The target is the toxin component of a bacterial toxin-antitoxin system.

Target sequence: MRLKILADESVDFRIVTNLMNEGFEVISVLKEYQGIQDREVLELAHRFEALLLTEDKDFGEWVFAHKFRQTSVIFLRYYASEIEHIRRSVIKVLREHNVSLYGKFVVVTVKKIRIREIL

Starting minibinder sequence: MSYEEAIKEVVRRIFAKYGVTGVDVVSVEEIESPSPMVLIFVKSGNMNGAILIKKSRLEKLIKEVQQ

In silico complex, binder last:
Amino acid sequence: MRLKILADESVDFRIVTNLMNEGFEVISVLKEYQGIQDREVLELAHRFEALLLTEDKDFGEWVFAHKFRQTSVIFLRYYASEIEHIRRSVIKVLREHNVSLYGKFVVVTVKKIRIREIL
Amino acid sequence: MSYEEAIKEVVRRIFAKYGVTGVDVVSVEEIESPSPMVLIFVKSGNMNGAILIKKSRLEKLIKEVQQ
């Protein structure tokens, strides 16, 4: 099984396109005024058997609090000036962990990667 | 402009905002659940991916392109 990534509307599209260029299977939910609701994003991630990639802190915490064990979350935390570095950090964690990220809550910064089980 | 041609132009404009050119639409799939959405598969050189957009929003973008 290959790793699938659903990037929600909060993720900078430059990160999305970089992942696509690196050969990852990425589905990007476009950032629109009448955007997709958080619940819908979770349903899509589950349907596609995809890791949810998000920059939305509250959304990521909501997934963990509701114990959506069939959903894996990668939360990106970075300053706007760090966009070039965070791109590389995301690629590194995806390549090193691959399918082992399923069922995990992952926080990625330019300096650290933290991985927790979704219990 | 046809529906297919309009989708291609919408996709071109979306990716162009981020400096990505030469993006081709591979296929388009409509999704009814959890709500009406359109999944657009794309490629550009070695890049492969998809964008997902609400059907109502895509219709608005298509109208803008056709003007």

Every structure and binding outcome here comes from prediction, and none has been measured.

## Variant 1

If we change binder asparagine 48 to glutamate and leucine 52 to aspartate, predicted binding is looser than for the starting design, which remains the current lead. Both sit in the third strand, where Asn48 grazes target Met20 and Phe24, and Leu52 rests against target Val29 and Leu44. The variant cannot be placed reliably, perhaps because Asp52 brings charge to a nonpolar patch.

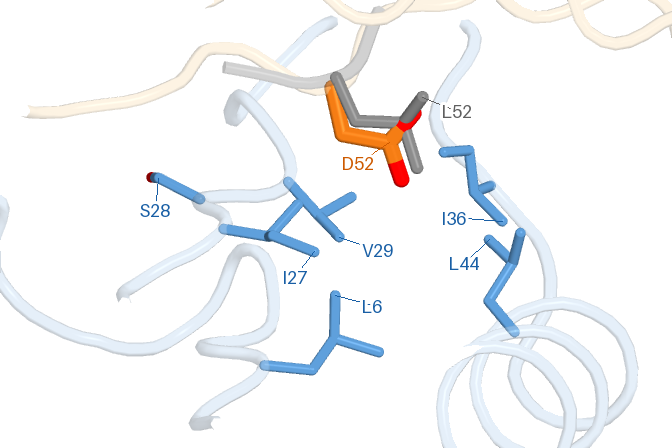
Leucine 52 to aspartate, laid onto the earlier pose near target Val29 and Leu44, with the old side chain gray, the new one orange and target residues blue. Here and below, any dashes link polar atoms that lie close in one sampled model; the text counts only contacts that most of the models share.

## Variant 2

Predicted binding strength for the serine 27 to lysine variant is far higher, making it the current lead. Neither residue at this first-strand position keeps contact with the target. Elsewhere, binder Ile31 reaches target Arg47, binder Met47 adds target Thr17, and binder Lys54 hydrogen-bonds to the target Gly35 backbone. Any effect is probably indirect, and the contacts do not explain its size.

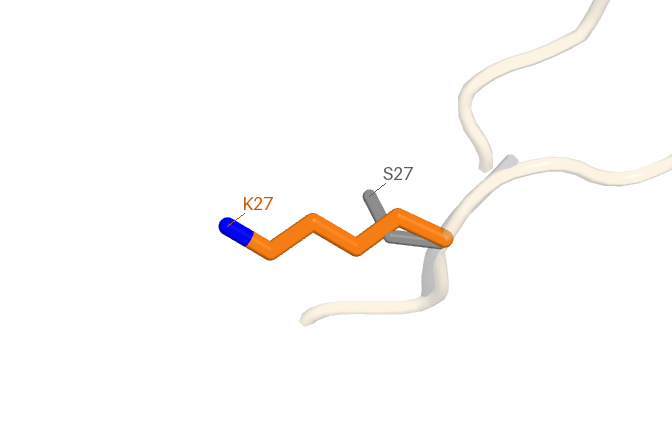
Serine 27 to lysine, with no target residue near enough to draw.

## Variant 3

After changing leucine 39 to tyrosine and leucine 52 to isoleucine, the binder is predicted to hold the target more loosely than the current lead does. In the second strand, Tyr39 presses against target Ile27 and Phe48, where leucine only brushed Ile27. Ile52 trades target Val29 for Ile27 and keeps Leu44. The two may crowd each other around target Ile27, but their effects cannot be separated.

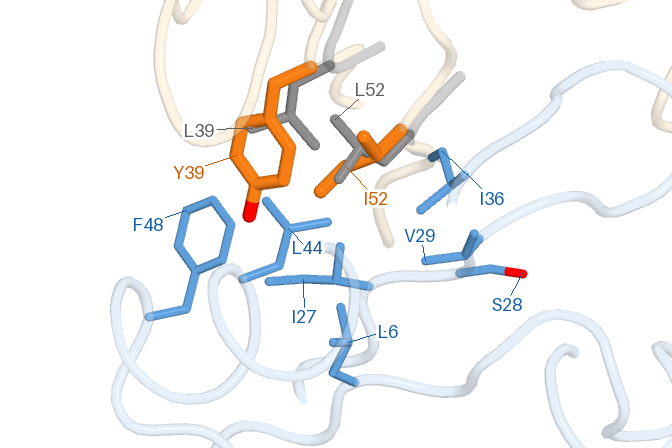
Leucine 52 to isoleucine and leucine 39 to tyrosine, near target Ile27, Leu44 and Phe48.

## Variant 4

Methionine 47 to lysine and glycine 49 to phenylalanine on the binder: predicted binding falls far below the current lead. In the third strand, Met47 lies against target Thr17, Met20 and Asn21, whereas lysine keeps only Asn21. Phe49 meets target Met20, which glycine only skims, and binder Leu52 loses target Leu44. The new charge, the added bulk or both may unseat the strand.

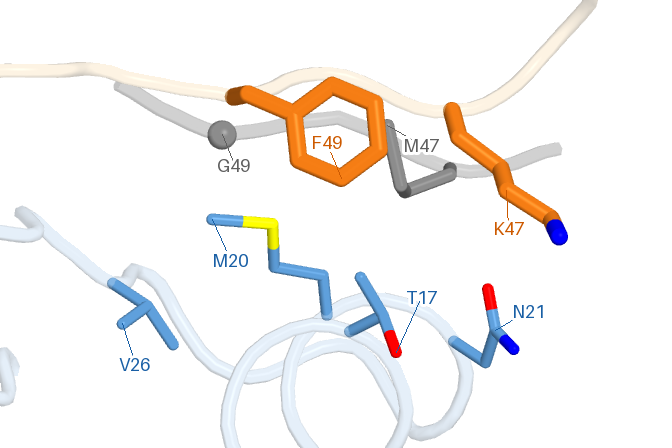
Methionine 47 to lysine and glycine 49 to phenylalanine, near target Thr17, Met20, Asn21 and Val26.

## Variant 5

If we change binder leucine 39 to methionine and alanine 50 to glutamate, the models give looser binding, and neither is kept. Met39 reaches target Ile27 and Phe48. Glu50 preserves the third strand's backbone hydrogen bonds to target Val26 and Ser28 but lies close to target Glu25. Repulsion between the glutamates is plausible, although Met39 may also contribute.

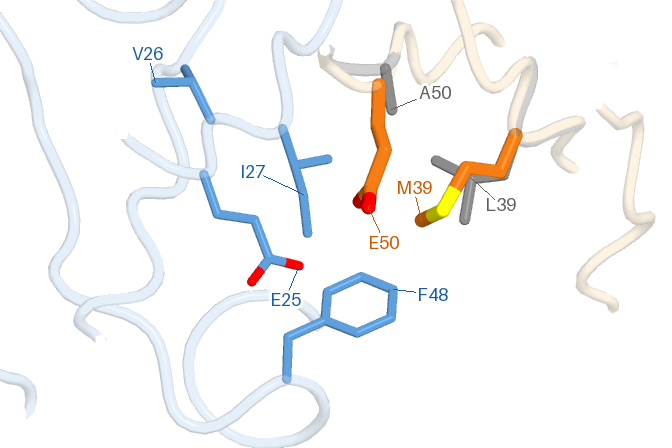
Alanine 50 to glutamate and leucine 39 to methionine, near target Glu25, Ile27 and Phe48.

## Variant 6

Predicted binding strength for the serine 56 to valine variant is about level with the current lead, so serine stays. Neither residue at this second-helix position engages the target consistently, so valine's nonpolar surface probably has no partner.

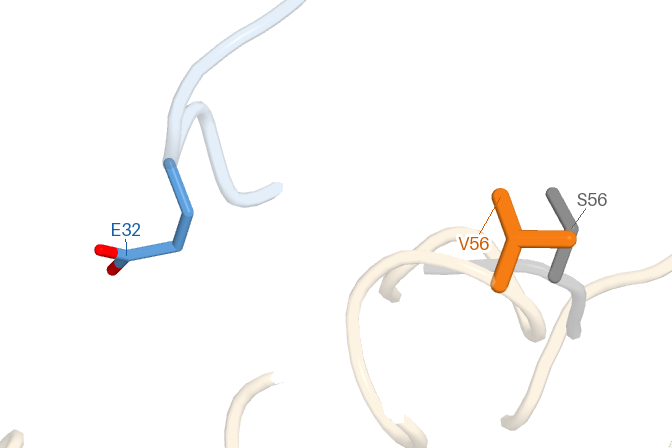
Serine 56 to valine, near target Glu32.

## Variant 7

After changing methionine 47 to lysine alone, the binder is predicted to hold the target far more loosely than the current lead does. Methionine covers target Thr17, Met20 and Asn21, while the lysine variant has no dependable placement. This replacement could account for the loss in variant 4 by itself, possibly because a positive charge is costly beside target Met20.

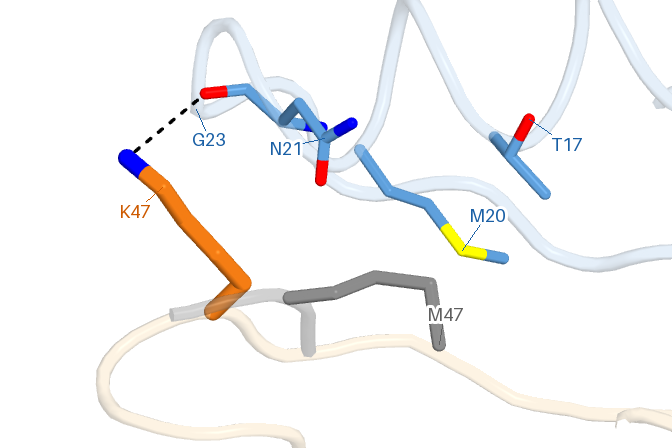
Methionine 47 to lysine, near target Thr17, Met20 and Asn21.

## Variant 8

Isoleucine 40 to phenylalanine and arginine 57 to lysine on the binder: predicted binding is essentially flat, and neither is kept. Second-strand position 40 makes no lasting target contact with either residue. In the second helix, Arg57 grazes target Glu32, while Lys57 hydrogen-bonds to the target Gln34 backbone. A bond to this loop may offer little over bonding to water.

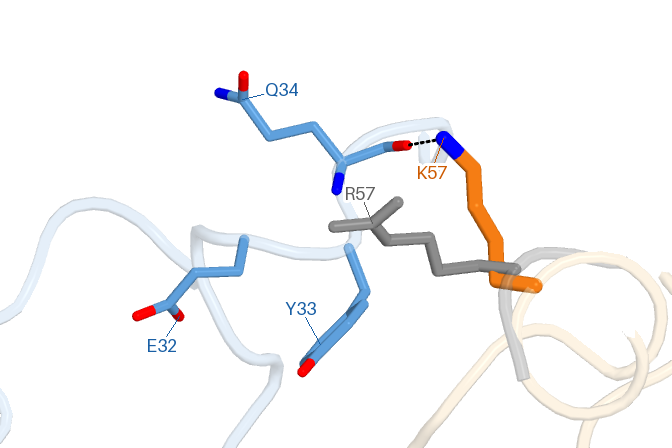
Arginine 57 to lysine, near target Glu32, Tyr33 and Gln34.

## Variant 9

If we change binder serine 33 to alanine, predicted binding holds steady, and the current lead stands. This loop residue hydrogen-bonds to target Arg47 through its backbone, which alanine does equally well. The serine hydroxyl therefore seems dispensable.

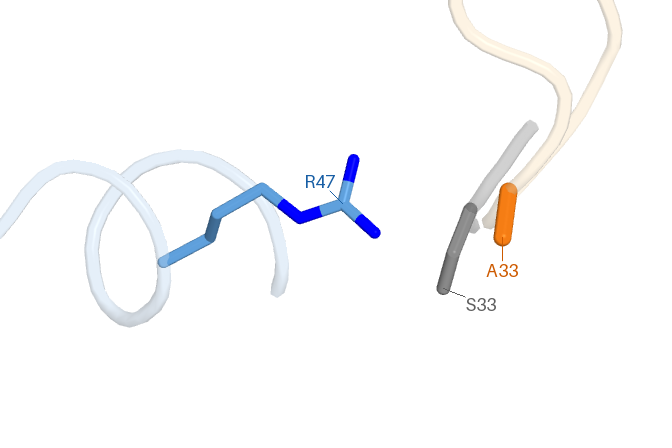
Serine 33 to alanine, beside target Arg47.

## Variant 10

Predicted binding strength for the glycine 49 to tyrosine variant is far lower than for the current lead. Glycine only skims target Met20 and Val26, while tyrosine presses against target Phe13 and Met20. Binder Phe15 loses target Phe13, and binder Ile14 loses target Leu30. The ring probably wedges into space that the binder's first helix needs to reach the target.

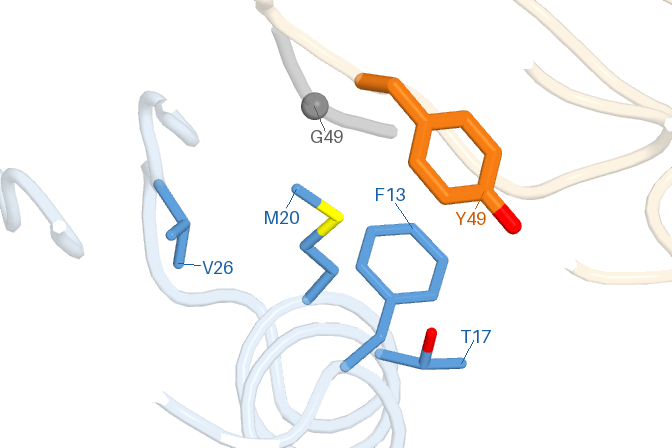
Glycine 49 to tyrosine, near target Phe13, Thr17, Met20 and Val26.

## Variant 11

After changing leucine 52 to lysine, the binder is predicted to hold the target far more loosely than the current lead does. Leucine bonds to the target Ser28 backbone and nestles against target Val29 and Leu44, but no trustworthy complex emerges with lysine. Together with Asp52, this suggests that the patch resists burying a charge of either sign.

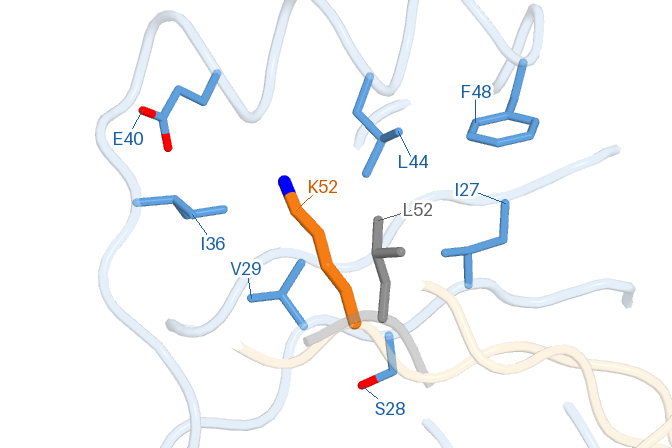
Leucine 52 to lysine, near target Ser28, Val29 and Leu44.

## Variant 12

Proline 34 to lysine and arginine 57 to histidine on the binder: predicted binding is about unchanged, and neither is kept. Loop residue Pro34 rests on target Glu40, Glu43 and Leu44, whereas lysine sits near the like-charged target Arg39. His57 meets target Tyr33 in place of arginine's slight contact with Glu32. New hydrogen bonds from the binder backbone, including Ser35 to target Glu40, may offset the losses.

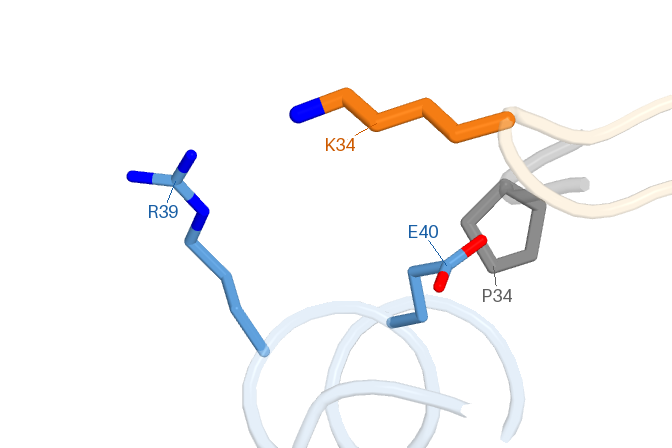
Proline 34 to lysine, with the old binder laid onto the new pose, near target Arg39 and Glu40.

## Variant 13

If we change binder isoleucine 53 to valine, predicted binding is tighter, and this variant becomes the current lead. In the third strand, Ile53 has no persistent target contact at this stage, while valine meets target Leu30. Binder Ile14, Phe15 and Tyr18 add contacts with target Phe13, Thr17 and Arg14, respectively. The shorter side chain may let the binder settle closer.

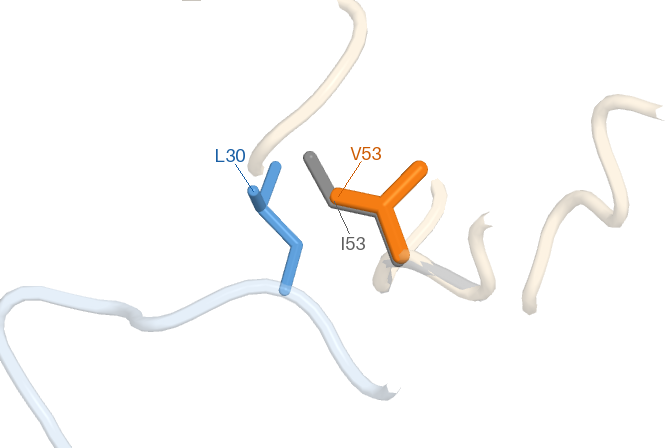
Isoleucine 53 to valine, beside target Leu30.

## Variant 14

Predicted binding strength for the phenylalanine 15 to glutamate and leucine 52 to tyrosine variant is far lower than for the current lead. First-helix Phe15 covers target Phe13, Thr17 and Met20, and Leu52 fits against target Val29 and Leu44. The variant finds no reliable binding position. A charge on the first patch or an oversized ring on the second could be responsible.

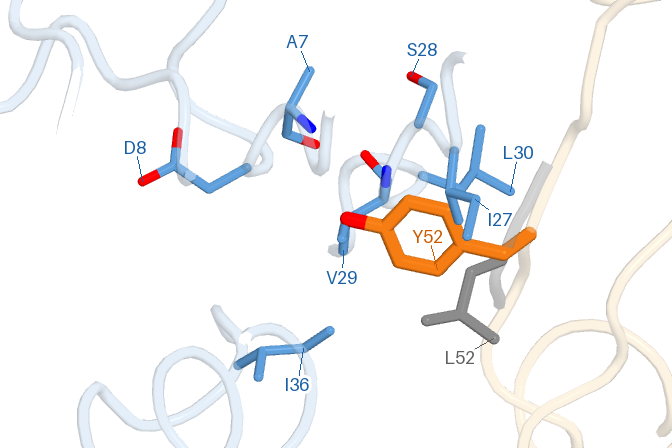
Leucine 52 to tyrosine, laid onto the earlier pose near target Ile27, Val29 and Ile36.

## Variant 15

After changing tyrosine 18 to asparagine and methionine 47 to asparagine, the binder is predicted to hold about as tightly as the current lead, which stands. First-helix Asn18 keeps target Phe13 but loses Arg14. Asn47 touches target Met20 and Asn21, as methionine does. Position 47 thus seems to accept a neutral polar residue, suggesting that lysine's charge is the difficulty.

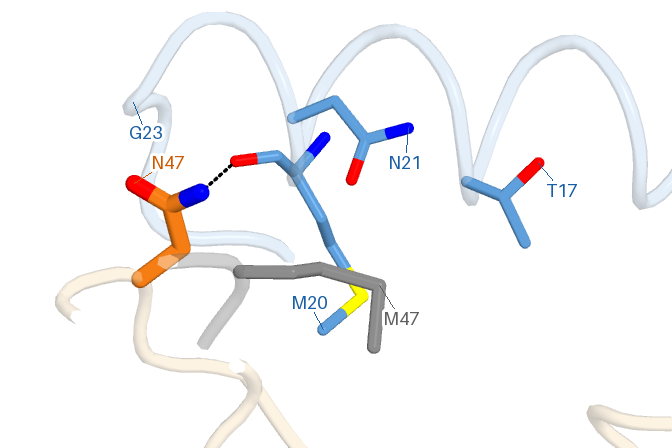
Methionine 47 to asparagine, near target Thr17, Met20 and Asn21.

## Variant 16

Valine 38 to lysine and leucine 52 to isoleucine on the binder: predicted binding rises, giving a new current lead. Second-strand position 38 has no regular target contact before or after. Ile52 keeps target Val29 and Leu44 and adds Ile27 and Phe48, though it loses the backbone bond to Leu30. This broader nonpolar contact may help, but Lys38 could act indirectly, and Ile52 fared worse alongside Tyr39.

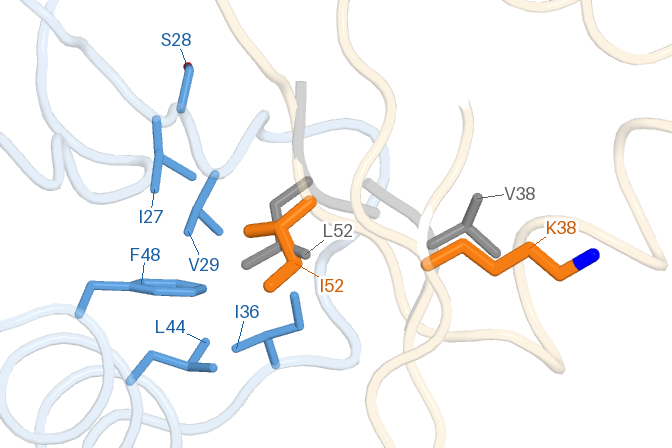
Leucine 52 to isoleucine and valine 38 to lysine, with target Ile27, Val29, Leu44 and Phe48.

## Variant 17

If we change binder isoleucine 14 to methionine, predicted binding stays about level, so isoleucine remains. This first-helix residue touches target Tyr33, and methionine reaches target Leu30 as well. The flexible side chain may lose as much through immobilization as it gains in contact.

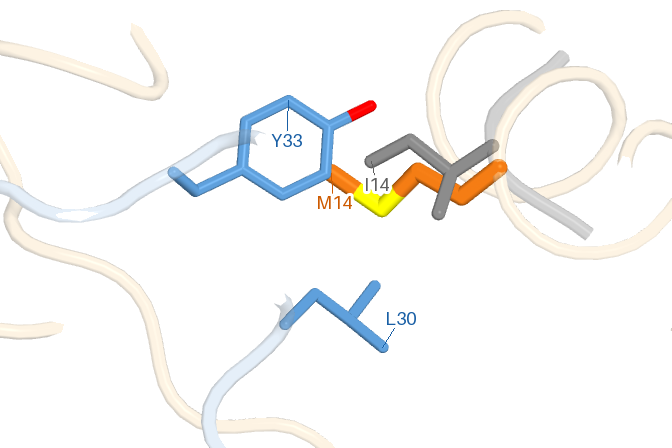
Isoleucine 14 to methionine, near target Leu30 and Tyr33.

## Variant 18

Predicted binding strength for the valine 20 to leucine and leucine 39 to alanine variant is higher, and both replacements are kept. Loop residue Leu20 adds target Asn21 to valine's contact with Thr17. Ala39 gives up leucine's contacts with target Ile27 and Phe48, only grazing the latter. The binder repositions, with its Ile14 meeting target Phe13 and its Tyr18 meeting target Arg14. Longer reach at 20, reduced crowding at 39 or both may be responsible.

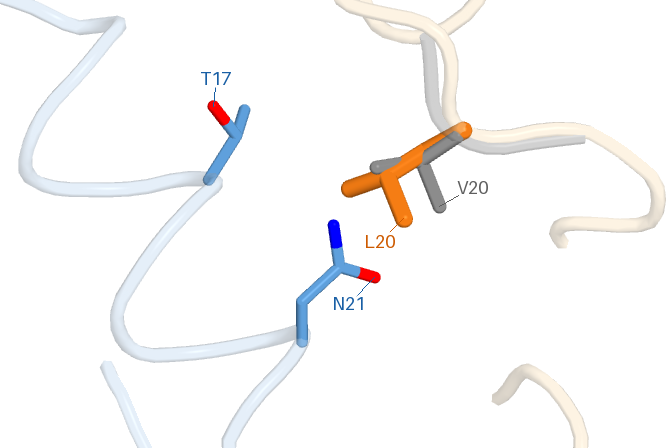
Valine 20 to leucine, with the old binder laid onto the new pose, near target Thr17 and Asn21.

## What the predictions favor

Variant 18 is the best design overall, with a confidently modelled interface and far stronger predicted binding than the starting design. It carries Leu20, Lys27, Lys38, Ala39, Ile52 and Val53.

Final sequence: MSYEEAIKEVVRRIFAKYGLTGVDVVKVEEIESPSPMKAIFVKSGNMNGAIIVKKSRLEKLIKEVQQ

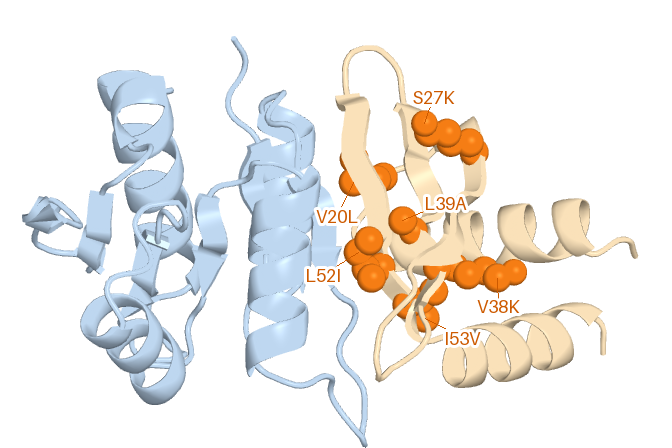
The final complex, with the target pale blue, the binder pale orange and side chains that differ from the start as orange spheres.

The predictions favor a binder strand that pairs through its backbone at positions 50 and 52 with target Val26, Ser28 and Leu30. Binder position 52 suits leucine or isoleucine, facing target Ile27, Val29, Leu44 and Phe48. Glycine at 49, alanine at 50 and valine at 53 keep this strand compact.

Binder Ile14, Phe15, Tyr18, Leu20 and Met47 cover the target helix from Phe13 to Asn21, with asparagine tolerated at 18 and 47. On the other side, binder Ile31 and Met37 meet target Leu44, binder Glu29 forms a salt bridge with target Arg47, and binder Ser33 and Ser35 hydrogen-bond to target Glu40. Lys27 gives the largest predicted gain without a direct contact.

The models argue against lysine at binder position 47 or 52 and an aromatic ring at 49. On evidence from paired replacements only, they also disfavor glutamate at 15 or 50, aspartate or tyrosine at 52, and tyrosine or methionine at 39.